# Substitutions in a minibinder against a RelE/ParE family toxin

The target is a bacterial RelE/ParE family toxin from a type II toxin-antitoxin system.

Target sequence: MQQRPQHLDLAMTYSAYREIEMVPQDAVEHVSQAILALADDPCPEGAVMLEDARGCYYLAVDGWYILYHLSEGMDSLTILGVLDGPEHTVH

Starting binder sequence: SSKEAALILAAFFKLRPVLEEVKKSGEKEVEFEGSIYDLSYKEKEDSHEVKLEKDGKIYKAIKEGDTLKVSVKDKNGNEDVRTFKLI

In silico complex, binder last:
């Protein structure tokens, strides 16, 4: 049945790519670790599902938020955004 | 490993200001995240590669067209690769 980790097709939007470029030196490794860890485990315990966007989640890392989409078949994952401090976007 | 792949991904995004100097001089040592690596850079018409090397281990990140690929190769030749399509 299942013999090895699911092979996820990985994608990143150009918006997310540009947002990673803006992550400061003291956070970029942790953000990068979280992104690569999602490739191995797309539903980690800290991930939060968005109510208003089907298949979308966010994961918090040191005040940075990684927004991503996971396909219904769990065969593709797209990094949609890397955002600083959602406290300003709570309401 | 994911930690090692994250290192080169982070370096790809943060060592860009130094890359012009490396491109002209060839090899260069750089300090990144508390360690010293041999840094090299390759640029072609549609690709940019950042490579870090330390203790026989090779870390590479290559942006080629709409593809971002990161890899880590240990001194025994074992390689871990992750590829993102940019959309």

All structures and outcomes described here are computed predictions, and none has been checked by experiment.

## L68Q and K85Y

The first variant combines L68Q in binder strand 5 with K85Y in strand 6, and comes out level with the starting design in the prediction. Leu68 rests against the target's Tyr17, whereas glutamine hydrogen-bonds to it. Tyr85 keeps the backbone hydrogen bonds that lysine makes with target Leu10 and Met12, which suggests that the main chain matters more here than the side chain. The starting design remains the current lead.

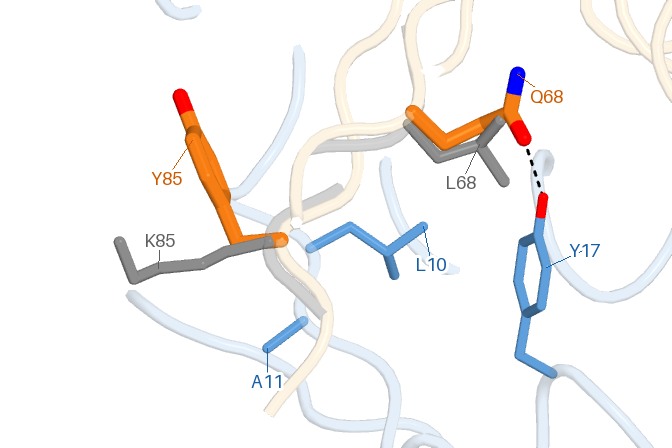
K85Y and L68Q with target Leu10, Ala11 and Tyr17, showing old side chains in gray, new ones in orange and target residues in blue. Only one of the repeated predictions is pictured each time, with dashes for its possible hydrogen bonds; a bond that most other predictions lack is treated as absent in the text.

## D66N

D66N, in a binder loop, makes no appreciable difference to predicted binding. Both aspartate and asparagine hydrogen-bond to the target's Tyr14, so the negative charge appears dispensable. The substitution is not kept.

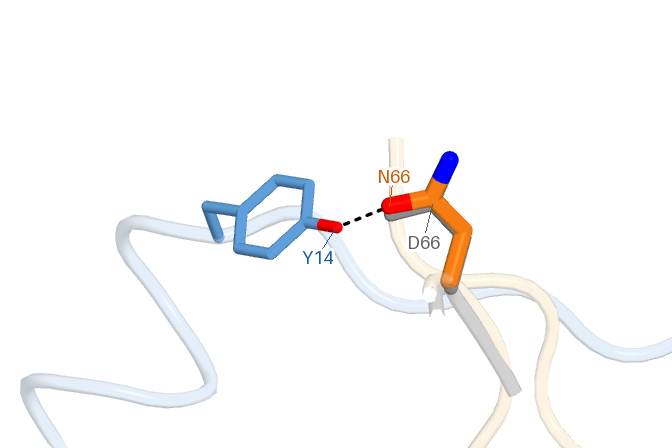
D66N beside target Tyr14.

## F12I and R16W

With F12I and R16W in helix 1, the binder is far less likely to bind, by the model. In the current lead, Phe12 lies against target Tyr17, while Arg16 hydrogen-bonds to that tyrosine and forms a salt bridge with target Glu21. The variant cannot be placed reliably on the target, so its contacts are unknown. Isoleucine lacks the flat aromatic face and tryptophan cannot form the salt bridge; either loss could be responsible. Both substitutions are dropped.

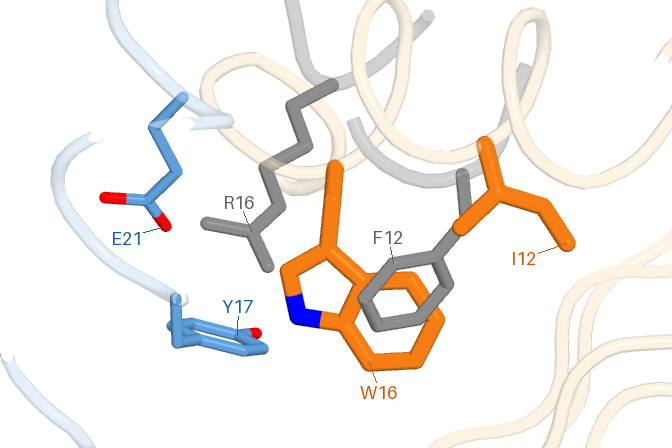
R16W and F12I with target Tyr17 and Glu21, the variant superimposed on the earlier design's pose.

## F32T and D66M

Pairing F32T in strand 1 with the loop substitution D66M puts the variant behind in the prediction. Phe32 only grazes target Gln25, and threonine has no consistent partner. Met66 leans on target Tyr14 instead of hydrogen-bonding to it. Elsewhere, binder Glu33, Phe84 and Leu86 lose their packing against target Glu29, Ala11 and Tyr14, respectively. A long nonpolar residue at position 66 may disturb the fit around Tyr14, although the two substitutions cannot be separated here. Neither is retained.

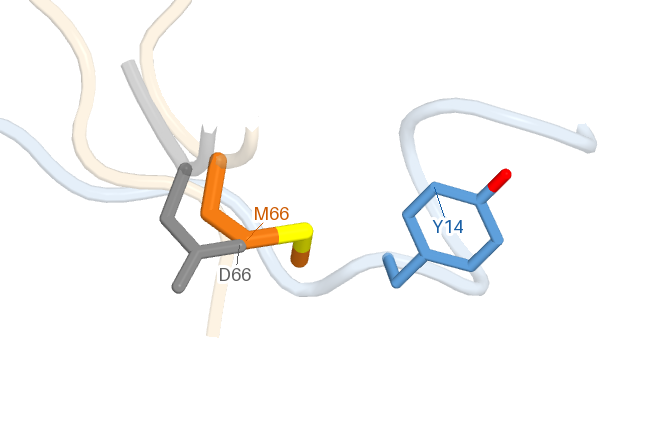
D66M next to target Tyr14.

## T83Y

T83Y in strand 6 leaves the binder about as likely to bind, by the model. Threonine and tyrosine both merely brush the target's Leu10, so the larger ring seems to find little to engage. Binder Phe84 loses contact with target Ala11 at no evident cost, and the current lead stands.

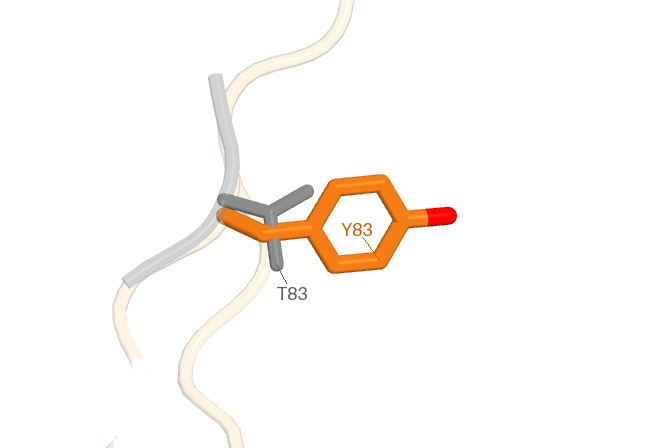
T83Y, with no target residue near enough to be drawn.

## F32E and R82E

A variant carrying F32E in strand 1 and R82E in strand 6 roughly ties with the current lead in the prediction. Arg82 lies against target Leu36 and forms a salt bridge with target Asp40. Glutamate keeps the Leu36 contact and adds target Ala39, but brings a like charge close to Asp40. Glu32 gives up the faint contact with target Gln25.

The salt bridge therefore looks nonessential, though other shifts may offset its loss: binder Leu7 now meets target Glu29, and binder Glu33 no longer sits against that similarly charged residue. The pair is not carried forward.

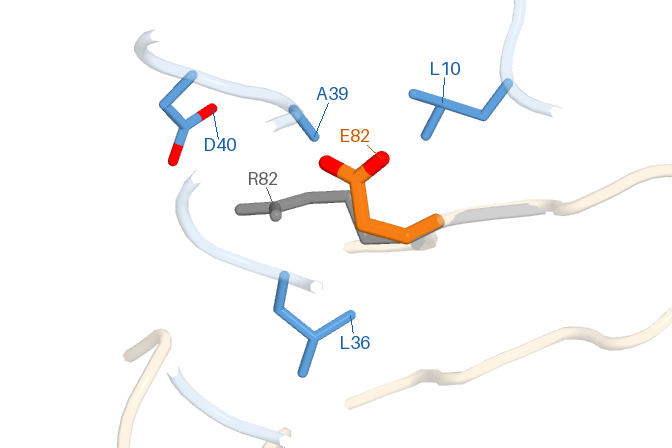
R82E among target Leu10, Leu36, Ala39 and Asp40.

## L9A and F32A

L9A in helix 1 and F32A in strand 1 together come out far behind in the prediction. Leu9 normally covers Ser32 and Leu36 on a target helix, while Phe32 has only a glancing contact with target Gln25. The model finds no dependable bound arrangement for the variant. Since the F32E variant holds level without the ring, the likelier cause is that alanine at position 9 is too short to fill leucine's space. That substitution is not tested alone, however. Both are discarded.

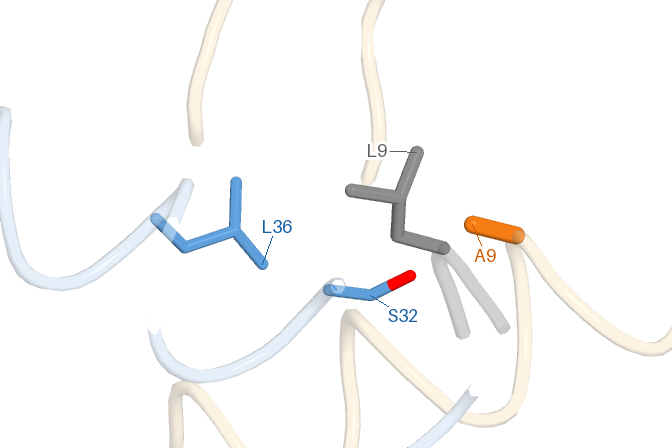
L9A opposite target Ser32 and Leu36.

## T83M and K85F

Predicted binding is essentially unchanged by T83M and K85F, both in strand 6. Met83, like threonine, scarcely reaches target Leu10, and Phe85 preserves the backbone pairing with target Leu10 and Met12. Extra hydrophobic surface probably helps little when the target does not bury it. The current lead keeps Thr83 and Lys85.

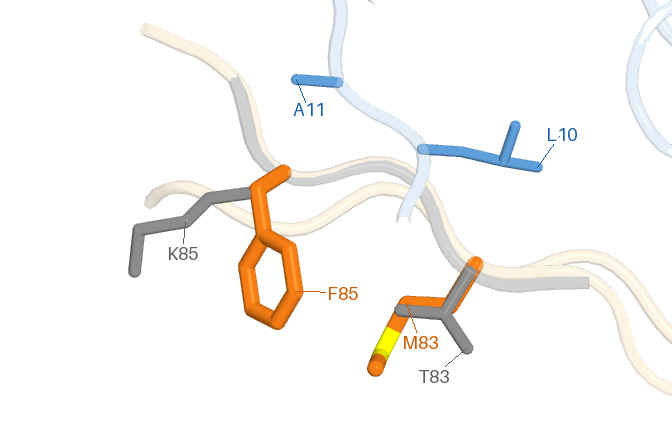
K85F and T83M alongside target Leu10 and Ala11.

## I87M

I87M, at the binder's C-terminus, comes out neither ahead nor behind in the prediction. Ile87 makes backbone hydrogen bonds with target Met12 and Tyr14 and touches target Thr13. Methionine retains only the pairing with Met12, which suggests that the outermost contacts contribute little. Isoleucine stays.

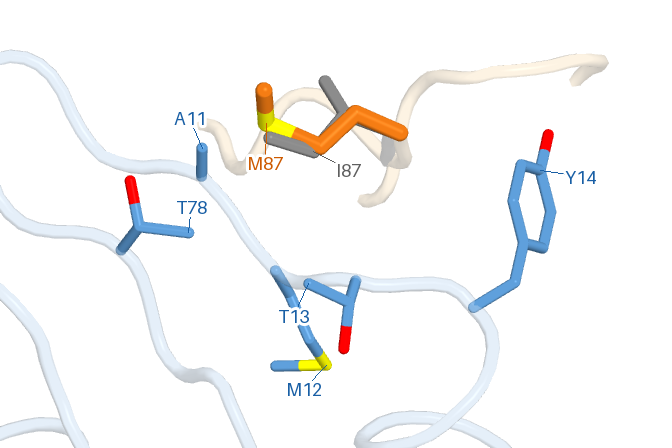
I87M with target Ala11, Met12, Thr13, Tyr14 and Thr78.

## R82M and L86K

The strand 6 substitutions R82M and L86K make binding much less likely, by the model. In the current lead, Leu86 nestles among target Met12, Tyr14 and Tyr17, and Arg82 contacts target Leu36 and Asp40. No trustworthy complex emerges for the variant. Placing a charged lysine in that largely nonpolar patch is the more plausible cause, given that the R82E variant tolerates losing the salt bridge, but Met82 may contribute. Neither substitution is adopted.

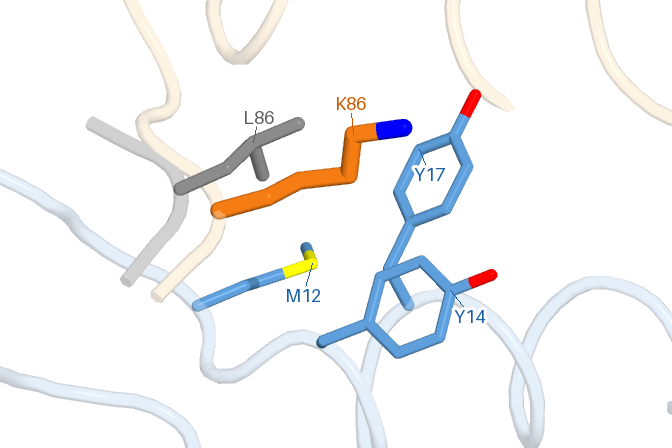
L86K with target Met12, Tyr14 and Tyr17.

## K63I

On its own, K63I in strand 4 falls behind the current lead in the prediction. Lysine and isoleucine both lie against target Tyr17, so the contacts do not explain the difference. One possibility is that a long, flexible, positively charged side chain suits the aromatic ring better than a short branched one. Lys63 is retained.

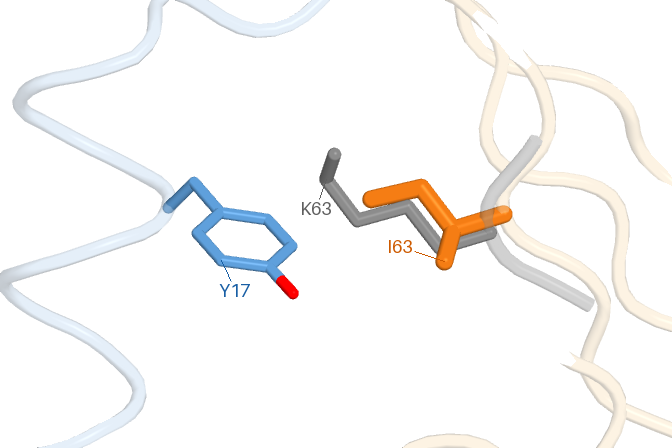
K63I beside target Tyr17.

## A5L

A5L in helix 1 comes out ahead in the prediction. Alanine already touches target Leu36, and leucine meets the same residue, presumably burying more of its hydrophobic surface. Binder Arg82 also gains contact with target Leu10, while binder Phe84 loses target Ala11. This variant becomes the current lead.

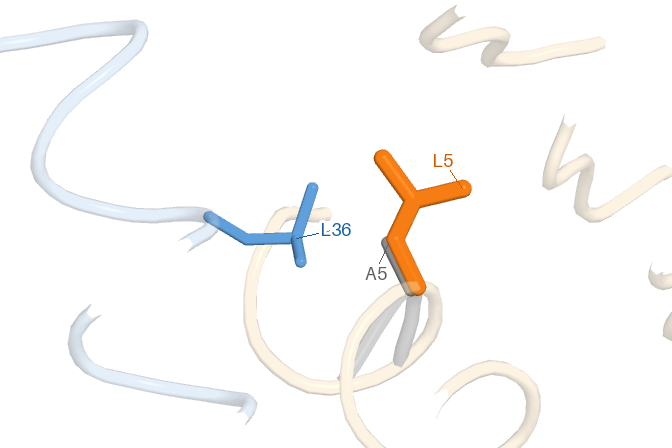
A5L next to target Leu36.

## D66N on the A5L background

Added to the lead containing Leu5, D66N leaves the modelled chance of binding about the same. This time asparagine only skims target Tyr14 instead of keeping aspartate's hydrogen bond. That bond thus appears optional, and its loss alone is unlikely to explain the result for F32T with D66M. Asp66 stays in place.

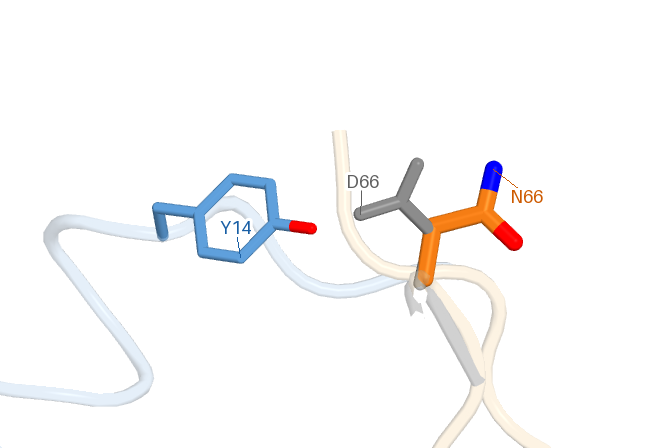
D66N in the Leu5 binder, with target Tyr14.

## K3V and R82Y

Combining K3V in helix 1 with R82Y in strand 6 gives a variant that is less likely to bind, by the model. Valine keeps lysine's contact with target Gln33. Tyr82 trades the salt bridge for hydrogen bonds to target Arg4 and Asp40, and spreads across target Leu10, Leu36, Ala39 and Asp40. Binder Lys14 and Phe84 also pick up target Gln25 and Ala11, respectively.

These contacts do not account for the setback, and neither substitution can be singled out. A more extensive interface is not necessarily a better one in the prediction. The A5L design remains the current lead.

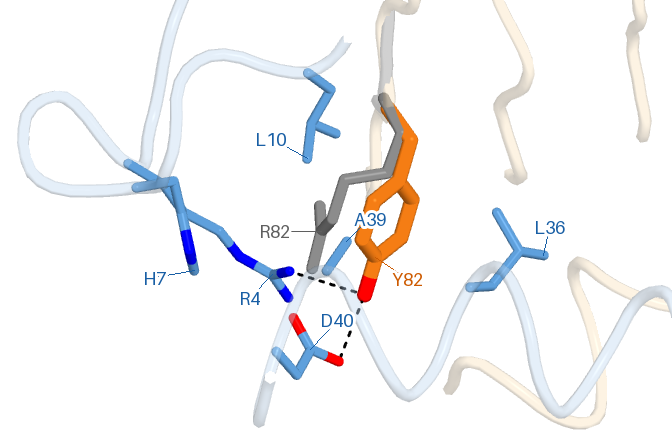
R82Y with target Arg4, His7, Leu10, Leu36, Ala39 and Asp40.

## K42D and E43P

K42D in strand 2 and E43P in the adjoining loop move the variant ahead in the prediction. Neither position has a persistent contact with the target, before or after. Elsewhere, binder Arg16 gains packing against target Tyr17 and a hydrogen bond to its backbone, and binder Asp66 settles against target Tyr14. Binder Phe13 and Glu33 lose their packing with target Glu21 and Glu29, respectively.

The benefit is probably indirect. Proline restricts the backbone and aspartate is common in turns, so the pair may steady the binder's fold, though their separate roles are unknown. Both join Leu5 in the current lead.

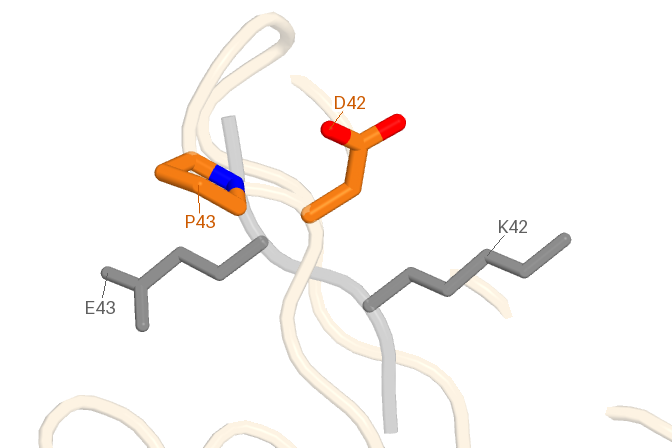
K42D and E43P, with the old binder superimposed on the new pose and no target residue close enough to show.

## S2I and K63R

With S2I in helix 1 and K63R in strand 4, the prediction is on a par with the current lead. Position 2 exchanges its contact with target Leu36 for target Gln33 and Ala37. Arg63 stays against target Tyr17 and adds a hydrogen bond, consistent with a long, positive side chain suiting this site. Binder Ile87 gains target Thr78, while binder Asp66 and Arg82 lose packing against target Tyr14 and Leu10, respectively. Gains and losses may cancel, and neither substitution is kept.

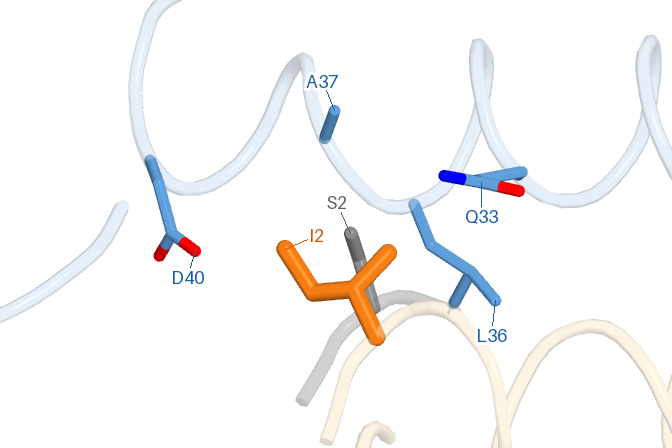
S2I with target Gln33, Leu36, Ala37 and Asp40.

## Final design: A5L, K42D and E43P

The best design overall carries A5L, K42D and E43P, and comes out far ahead of the starting binder in the prediction.

Final binder sequence: SSKELALILAAFFKLRPVLEEVKKSGEKEVEFEGSIYDLSYDPKEDSHEVKLEKDGKIYKAIKEGDTLKVSVKDKNGNEDVRTFKLI

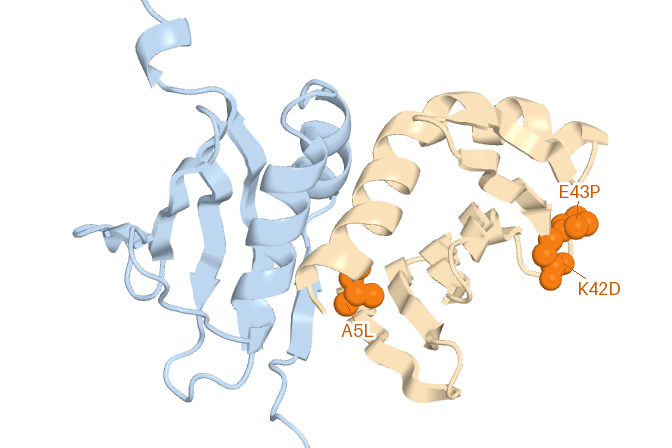
The whole final complex, with the target in pale blue, the binder in pale orange and the side chains changed by A5L, K42D and E43P as orange spheres.

## What this target wants from a binder

The predictions favor hydrophobic cover for the target helix bearing Val28, Ser32 and Leu36. Binder Ala6, Leu9 and Ala10 line this helix, Phe84 reaches it from strand 6, and leucine is preferred to alanine at position 5. Binder Lys14 adds hydrogen bonds to the backbone of target Glu21 and Val23, although it, like Ala6, Ala10 and Phe84, is never varied.

Around target Tyr17, the favored designs combine aromatic Phe12 and Phe13, nonpolar Leu86, a long positive residue at position 63, and Arg16 paired with target Glu21. Binder positions 85 and 87 pair with the target's Leu10 to Met12 strand through the backbone and accept other side chains, as does the peripheral position 83. Position 68 accommodates leucine or glutamine, position 66 small polar residues, and position 82 arginine or glutamate. Away from the interface, the model prefers Asp42 with Pro43.

The predictions argue against isoleucine at binder position 63. With less certainty, because each comes paired with another substitution, they also disfavor shortening Leu9, putting a charge at position 86, and placing methionine at 66 or tyrosine at 82. Replacing Phe12 and Arg16 together with isoleucine and tryptophan is strongly disfavored.